User: The target is a bacterial histidinol-phosphate aminotransferase.

Target sequence: MDLNQWIRPGILAQKAYEVESTACRIKLDANENPFPLPGALREEFLQRVREILLNRYPQAGSMEVCRRFADFFGVGADMVMIGNGSDELIQILCTATGGPNTCVLLPVPTFAMYRIASQNLGHGVVEIPLDERFDLDLNPMLAAIVERRPALVFLSYPNNPTGRCFDADRIEAILDASPGIVVVDEAYFHFSGKTFLPLLSRYANLVVLRTLSKAGFAAMRIGFLIASPSLVHELNKVRSPYNVNAFSQAAASFCLDHEKELQSQVREILRLRADLERELGHLEGIRPYPTDANFIFFRCVFGADRIYRGLLRRGVLVKAFSGPKGIRDCMRVTVGNAQENREFIEAIKGVLAEVRSVI

Starting minibinder: MSPEIARQLEDIRAAYAGVMRRLLEPGPSPRLRAIAVRIKLELFPHMKEARRREREGDDSPESLERLRAIYRDIVATAARA

Computed backbone of the complex, before any changes:
């Protein structure tokens, strides 16, 4: 077999990323927006789709979408690049910065795609545990930066799966200390309201990532990279000219045209988040962590595996963590609509009652 | 923001940036790299407080005096770099 002559050893040694496909009645594992487009807006979107010429390439580089989103972000049009979700933009960053003996620095636990993309593009990966409150542990982070001089540092802000924004001053210390690019991934910006966009003028090595995936457009795969014009110019050399299809470009423009509906849905999600935090905080054996996102990370004092399986038997799917040692007894639940959240709370109460009766 | 506070914040940033540029190339030995980490950690609370005071917009004489103290502490730390 000639695979080892054709495929890099690092790829041969890896497993494909697995997506949860278990059937469930209540799906709260993927941080999706629980609200579909209202019927009138759905019909408006379908009318725009009818105007798309299937036999023609879309606008190269999605230039009009980038211009519109640059206005929305308050930056120059030459500071914005679009991707097929932020996942493609992460790959572009890894591709552009890769070389012999390069590495990427990650505080862990964090979004799994940072490690996967870094390894796939030939970077070494340096992982530094978060502190006991799931914030950046500045001493070992700075030590790794000084010793390893990483080409990239990825910082999820708020962090997935832990939910909280890291201390912004610690992020600035990392920006100041890093010889490479520091990526602040703001995938959950709509729920946190916290952003590094204004700091692009102060930090030449800052890159900000955004997405529409948590705003109700997960199916359309739309992400944005915001950085200095010179950095965007170089990264665009890696991007395929027609990378984002015409349907997704139309969806991005549609999202901006209806930002008030998005804001209304976000306000409702934040209200529901507060209710769900309160309900979880009353449960014996469950320790929720603070969140700035559209999900809640919590520790199961009696172990997560029984809770996960008990929830699934009751038709409720949430995210469990079998890999990282420090969070194997933790779970993450997406903030759903009111009915989904009530069903989750009823299900977990039932499972906890079963666990306590055996103890 | 008063002109005096604005100038002091600029002086703080310039002193801090100078130290951080020198420490970008901390030297080849484990000892020199450990010193670079220690200095960066020592500067962190000074910069955190200066940034906080800038965000709060306090123009009082007490705020100016505190920023002057932060500046002196940064310069003293820089002398050890």
């Amino acid at each position: 077999m000639d695979l080892n002559q054709w495929i890099r050893p690092g790829i041969l040694a890896q497993k494909a990323y697995e997506v949860e496909s278990t059937a469930c009645r209540i799906k709260l594992d993927a941080n999706e927006n629980p609200f579909p487009l209202p019927g009138a807006l759905r019909e408006e979107f379908l009318q725009r789709v009818r105007e798309i010429l299937l036999n023609r390439y879309p606008q190269a580089g999605s230039m009009e979408v980038c211009r519109r989103f640059a206005d929305f972000f308050g930056v120059g049009a030459d500071m914005v690049m679009i991707g097929n979700g932020s996942d493609e933009l992460i790959q572009i960053l890894c591709t552009a910065t890769g070389g012999p003996n390069t590495c990427v620095l990650l505080p862990v636990p964090t979004f799994a795609m940072y490690r996967i993309a870094s390894q796939n593009l030939g970077h070494g990966v340096v992982e530094i545990p978060l502190d006991e409150r799931f914030d950046l542990d500045l001493n070992p982070m700075l030590a790794a930066i000084v010793e390893r001089r990483p080409a990239l540092v990825f910082l999820s802000y708020p962090n997935n799966p832990t939910g909280r924004c890291f201390d912004a001053d610690r992020i600035e210390a990392i920006l100041d200390a890093s010889p490479g690019i520091v990526v602040v991934d703001e995938a959950y910006f709509h729920f946190s309201g916290k952003t590094f966009l204004p700091l692009l003028s102060r930090y030449a090595n800052l890159v900000v990532l955004r997405t529409l995936s948590k705003a109700g457009f997960a199916a359309m795969r739309i992400g944005f990279l915001i950085a200095s014009p010179s950095l965007v110019h170089e990264l665009n050399k890696v991007r395929s000219p027609y990378n984002v299809n015409a349907f997704s470009q139309a969806a991005a423009s549609f999202c901006l045209d209806h930002e008030k509906e998005l804001q209304s849905q976000v306000r409702e999600i934040l209200r529901l988040r507060a209710d769900l935090e309160r309900e979880l905080g009353h449960l014996e054996g469950i320790r929720p962590y603070p969140t700035d996102a559209n999900f809640i990370f919590f520790r199961c004092v009696f172990g997560a595996d029984r809770i996960y399986r008990g929830l699934l038997r009751r038709g409720v799917l949430v995210k469990a963590f079998s890999g990282p040692k420090g969070i194997r007894d933790c779970m993450r639940v997406t903030v759903g609509n009111a009915q989904e959240n009530r069903e989750f709370i009823e299900a977990i109460k039932g499972v906890l009652a079963e666990v306590r009766s055996v103890i | 923001m008063s002109p005096e506070i604005a100038r002091q914040l600029e002086d703080i940033r310039a002193a801090y940036a100078g130290v951080m540029r020198r420490l970008l190339e901390p030297g080849p030995s484990p000892r020199l790299r450990a010193i670079a980490v220690r200095i960066k950690l020592e500067l962190f609370p000074h910069m955190k407080e200066a940034r906080r005071r800038e965000r709060e917009g306090d123009d009082s004489p007490e705020s100016l005096e505190r920023l002057r103290a932060i500046y002196r502490d940064i310069v003293a730390t820089a002398a050890r770099a």

Expert: All structures and effects described here are computational predictions for the binding interface, not measurements.

User: What does V37S+K48R+R51S do? Binder V37 sits against target L142, A143 and V146, K48 pairs with target D167, and R51 bonds to target E172, D176 and Y203.

Expert: It is predicted to weaken binding greatly, with no reliable placement of the binder. The serines probably give up both hydrophobic packing and salt bridges, though no substitution can be singled out.

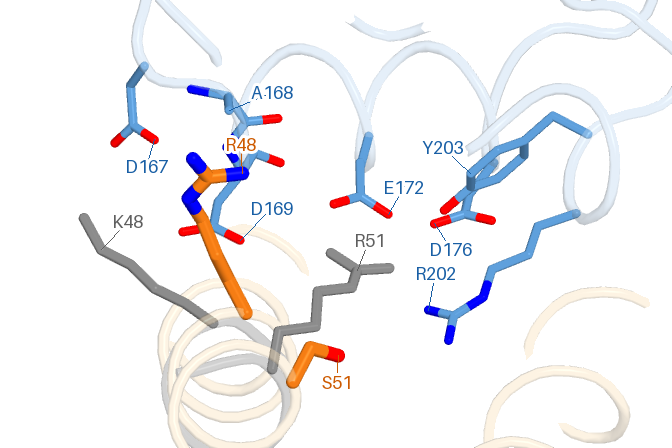
R51S and K48R, overlaid on the earlier pose near target D167, D169, E172 and D176, with old side chains gray, new ones orange and target residues blue. Dashes in these pictures mark polar contacts in a single prediction; a bond that most other predictions lack is treated as absent in the text.

User: And K48R+E54K? Binder K48 contacts target D167 and D169, while E54 forms a salt bridge with target R202.

Expert: The pair is predicted to destabilize the complex severely, leaving its arrangement uncertain. A lysine facing R202 could turn attraction into repulsion.

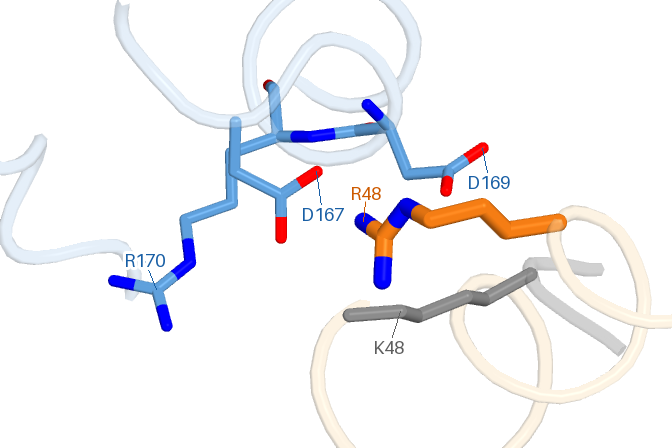
K48R overlaid on the earlier pose, with target D167, D169 and R170.

User: What about R33N? This arginine on binder helix 2 lies against target V146 and pairs with E147.

Expert: Binding is predicted to suffer badly, and no dependable pose emerges. Short, neutral asparagine presumably supplies neither the reach nor the charge.

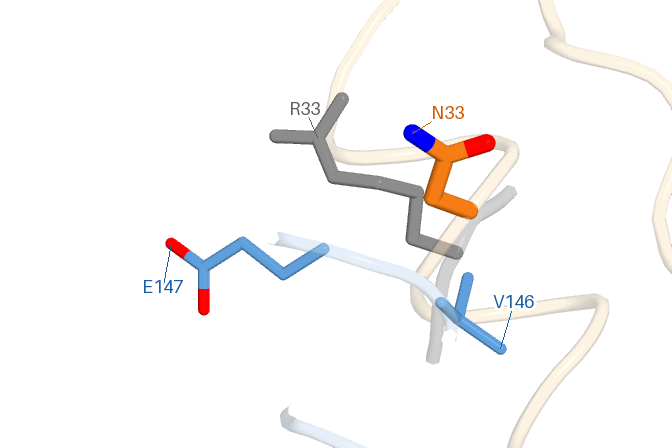
R33N with target V146 and E147.

User: How does Y16F+E25D fare? Y16 on binder helix 1 hydrogen-bonds to target D176, and the binder's loop residue E25 pairs with target R149.

Expert: It is predicted to impair binding sharply, with the docking unresolved. Phenylalanine lacks the bonding hydroxyl and aspartate has less reach, so either could contribute.

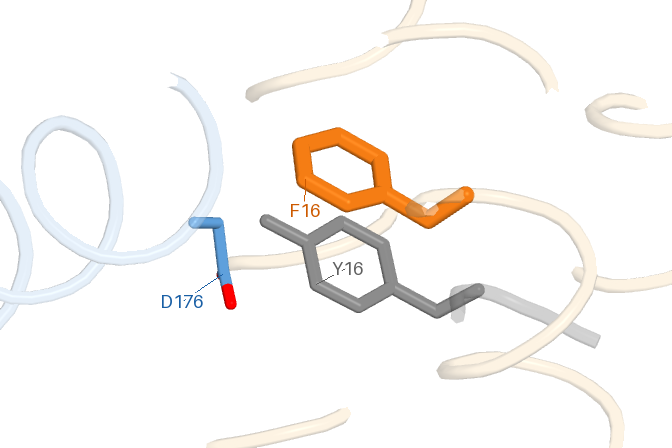
Y16F with target D176.

User: And F44L+E54K? Binder F44 nestles among target L138, D169, R170 and A173, and E54 pairs with target R202.

Expert: A much weaker complex is predicted, without a trustworthy pose. Leucine may underfill the ring's site, but the charge reversal at 54 confounds that reading. The starting design remains the baseline.

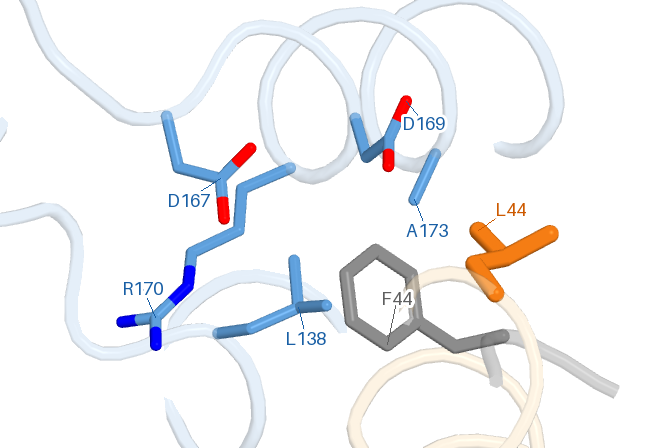
F44L with target L138, D169, R170 and A173.

User: What does L24E do? On helix 1, binder L24 touches target P179, and its backbone hydrogen-bonds to target R149.

Expert: It is predicted to strengthen binding and becomes the baseline. E24 keeps the backbone bond and adds a salt bridge to R149, which apparently outweighs the lost contact with P179.

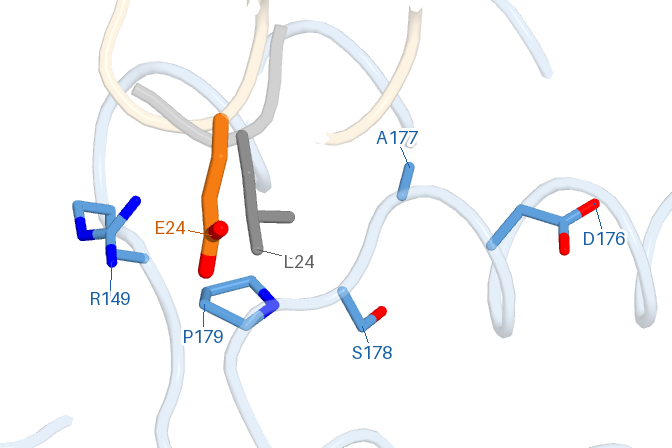
L24E with target R149 and P179.

User: What about E25K+K48R? Binder E25 pairs with target R149, while K48 pairs with target D167 and rests on D169.

Expert: Together they are predicted to stabilize the complex, so both join the baseline. K25 has no lasting target contact, but R48 bridges both D167 and D169, despite the nearby positive R170. Arginine's broad charged group may suit the two acids, and E24 may make E25 dispensable, though neither substitution is isolated.

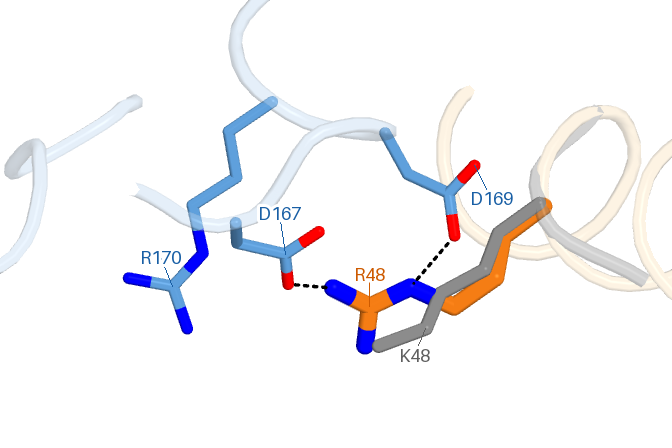
K48R with target D167, D169 and R170.

User: And M47R? This methionine on binder helix 2 makes no consistent target contact.

Expert: It is predicted to weaken binding markedly. R47 bonds to target E172, D176 and Y203, but approaches positive R202. Binder R51 loses its bonds to D176 and Y203, and binder M20 leaves target A177. The new arginine seems to displace existing interactions.

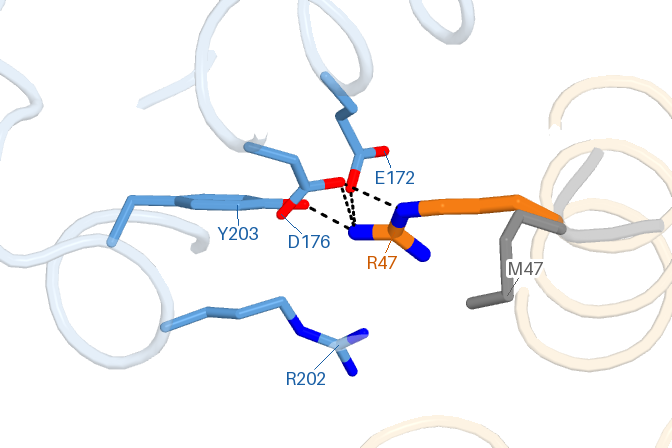
M47R with target E172, D176, R202 and Y203.

User: How does A15G+P28D+M47R do? None of these binder residues regularly touches the target.

Expert: Predicted binding falls steeply, and the binder cannot be placed reliably. M47R is already unfavorable alone, while glycine in helix 1 and the loss of a loop proline might also loosen the fold.

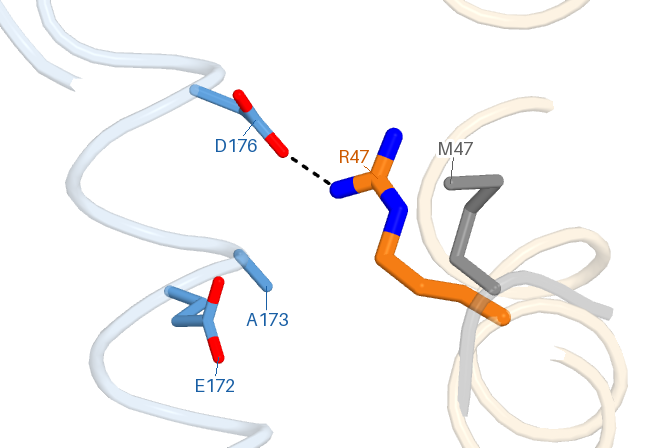
M47R with target E172, A173 and D176.

User: What about F44Y, where the binder's ring meets target L138, D169, R170 and A173?

Expert: It is predicted to destabilize the complex considerably. Tyrosine touches the same residues, and binder R48 is no longer close to target R170. These contacts do not explain the loss.

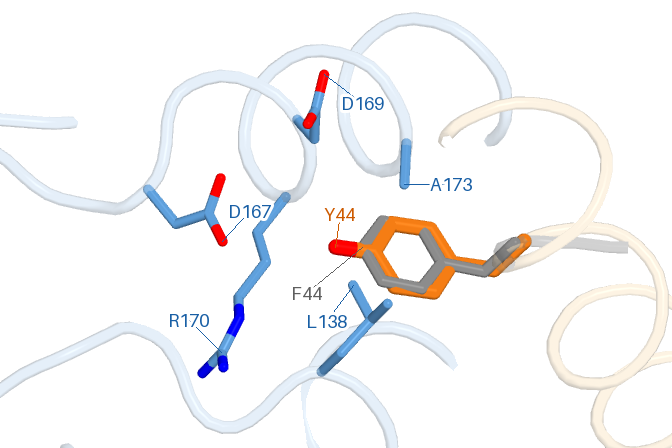
F44Y with target L138, D169, R170 and A173.

User: And F44T, replacing that same ring?

Expert: This is predicted to impair binding severely, with no well-defined pose. Threonine is probably too small to span the site, and its branched side chain is less suited to a helix.

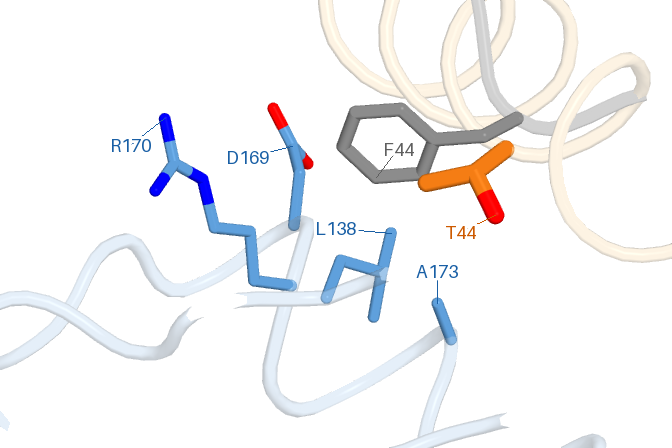
F44T overlaid on the earlier pose, with target L138, D169, R170 and A173.

User: What does K40M+M47R do? In the baseline, binder K40 leans on target V146, and M47 has no stable partner.

Expert: The combination is predicted to weaken binding. The binder shifts, M40 meets target L142, and R47 bonds to target E172, D176 and Y203. Binder Y16 and M20 lose their hydrogen bond and packing, respectively, with D176, and E24 loses its backbone bond to target R149. Helix 1 seems to pay for the new contacts.

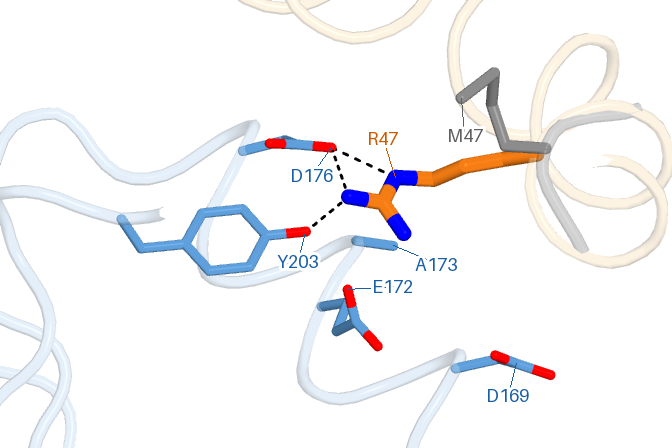
M47R with target E172, A173, D176 and Y203.

User: And K40M+F44Y+R80Q? Binder K40 touches target V146, F44 sits among target L138, D169, R170 and A173, and R80 on helix 3 has no regular target contact.

Expert: This design is predicted to improve binding and becomes the baseline. M40 lies across target L142, V146 and A177, Y44 keeps the ring's partners, and Q80 still has none. Methionine plausibly suits that hydrophobic patch better than lysine. Yet F44Y is unfavorable alone and K40M loses alongside M47R, so the credit belongs to the combination.

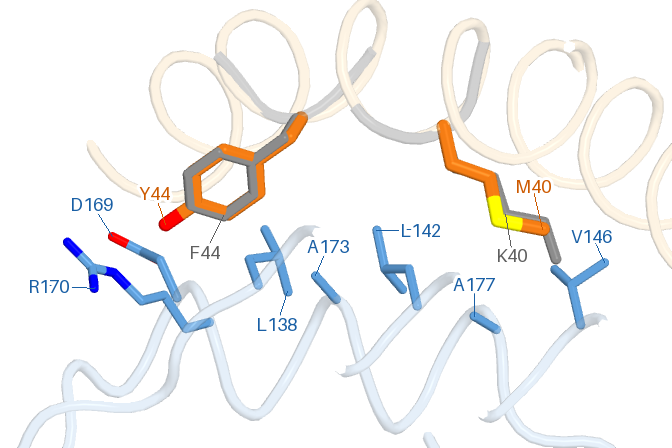
F44Y and K40M with target L138, L142, V146, D169, R170, A173 and A177.

User: What about L41Y? Binder L41 fits against target L138, N139 and L142.

Expert: A large drop in binding strength is predicted. Y41 keeps L138 and N139 but loses L142, suggesting that the bulky, flat ring fits less snugly than leucine.

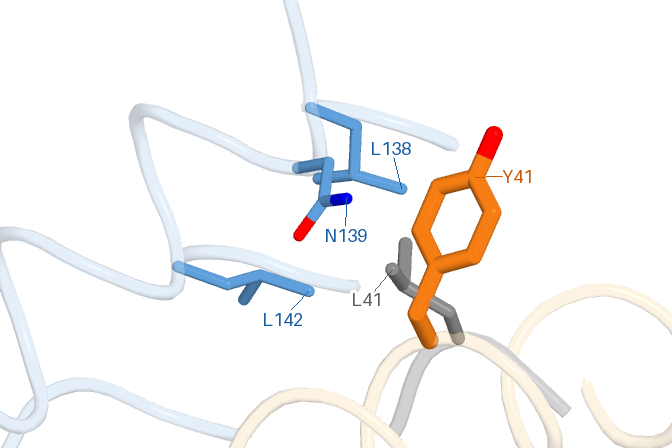
L41Y with target L138, N139 and L142.

User: And R38Q+M47R? Neither helix 2 residue holds a steady contact with the target.

Expert: They are predicted to destabilize the complex. Q38 gains no partner, R47 pairs with target E172 and D176, and the binder shifts. Binder R13 gains a salt bridge to D176, while Y16 leaves D176 for target V146 and the A177 backbone. Again, R47 appears to disturb the arrangement around D176.

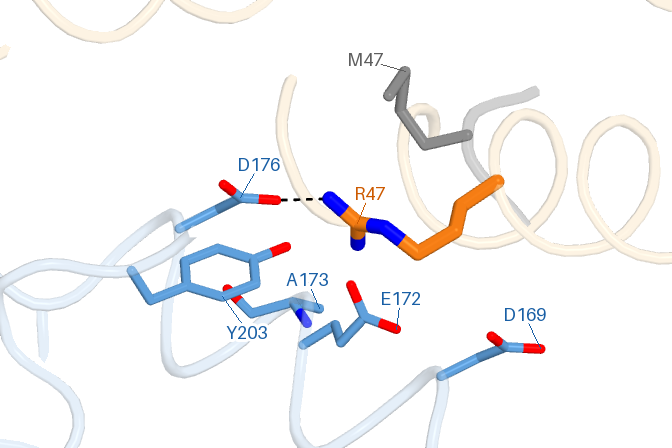
M47R with target E172, D176 and Y203.

User: Which design is best overall, and what does this target want?

Expert: The best carries L24E+E25K+K40M+F44Y+K48R+R80Q. It is predicted to bind far more strongly than the start, with a confidently modelled interface.

Final sequence: MSPEIARQLEDIRAAYAGVMRRLEKPGPSPRLRAIAVRIMLELYPHMREARRREREGDDSPESLERLRAIYRDIVATAAQA

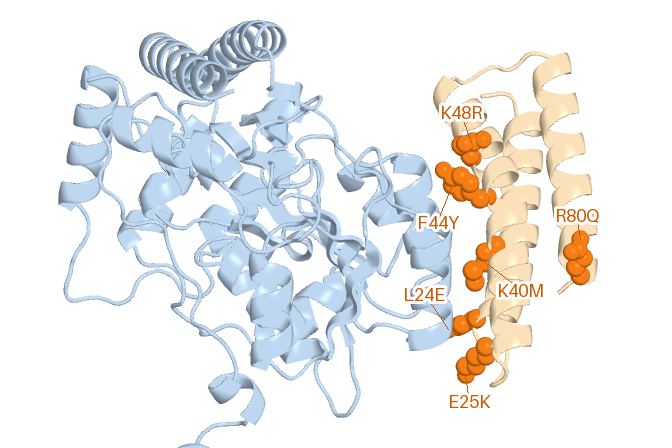
The final complex, with the target pale blue, the binder pale orange and side chains that differ from the start as orange spheres.

The predictions favor a hydrophobic face on binder helix 2, with V37, M40 and L41 covering the target's L138, L142, A143, V146 and A177. Position 44 appears to need an aromatic ring, with tyrosine favored only alongside K40M+R80Q.

Around that core, they favor long, positive binder side chains: R33 by target E147, R48 and R55 by D169, and R51 bridging E172 and D176. Acidic binder residues suit the target's arginines, E24 by R149 and E54 by R202, although the final model retains neither E24's nor R48's salt bridges. Binder Y16 and M20 hold helix 1 against target D176.

They disfavor asparagine at 33, tyrosine at 41 and threonine at 44. Designs with lysine at 54, serines at 37 and 51, or Y16F+E25D also fare poorly, though those effects are not isolated. Arginine at 47 is unfavorable in every setting tried, even where it forms new salt bridges.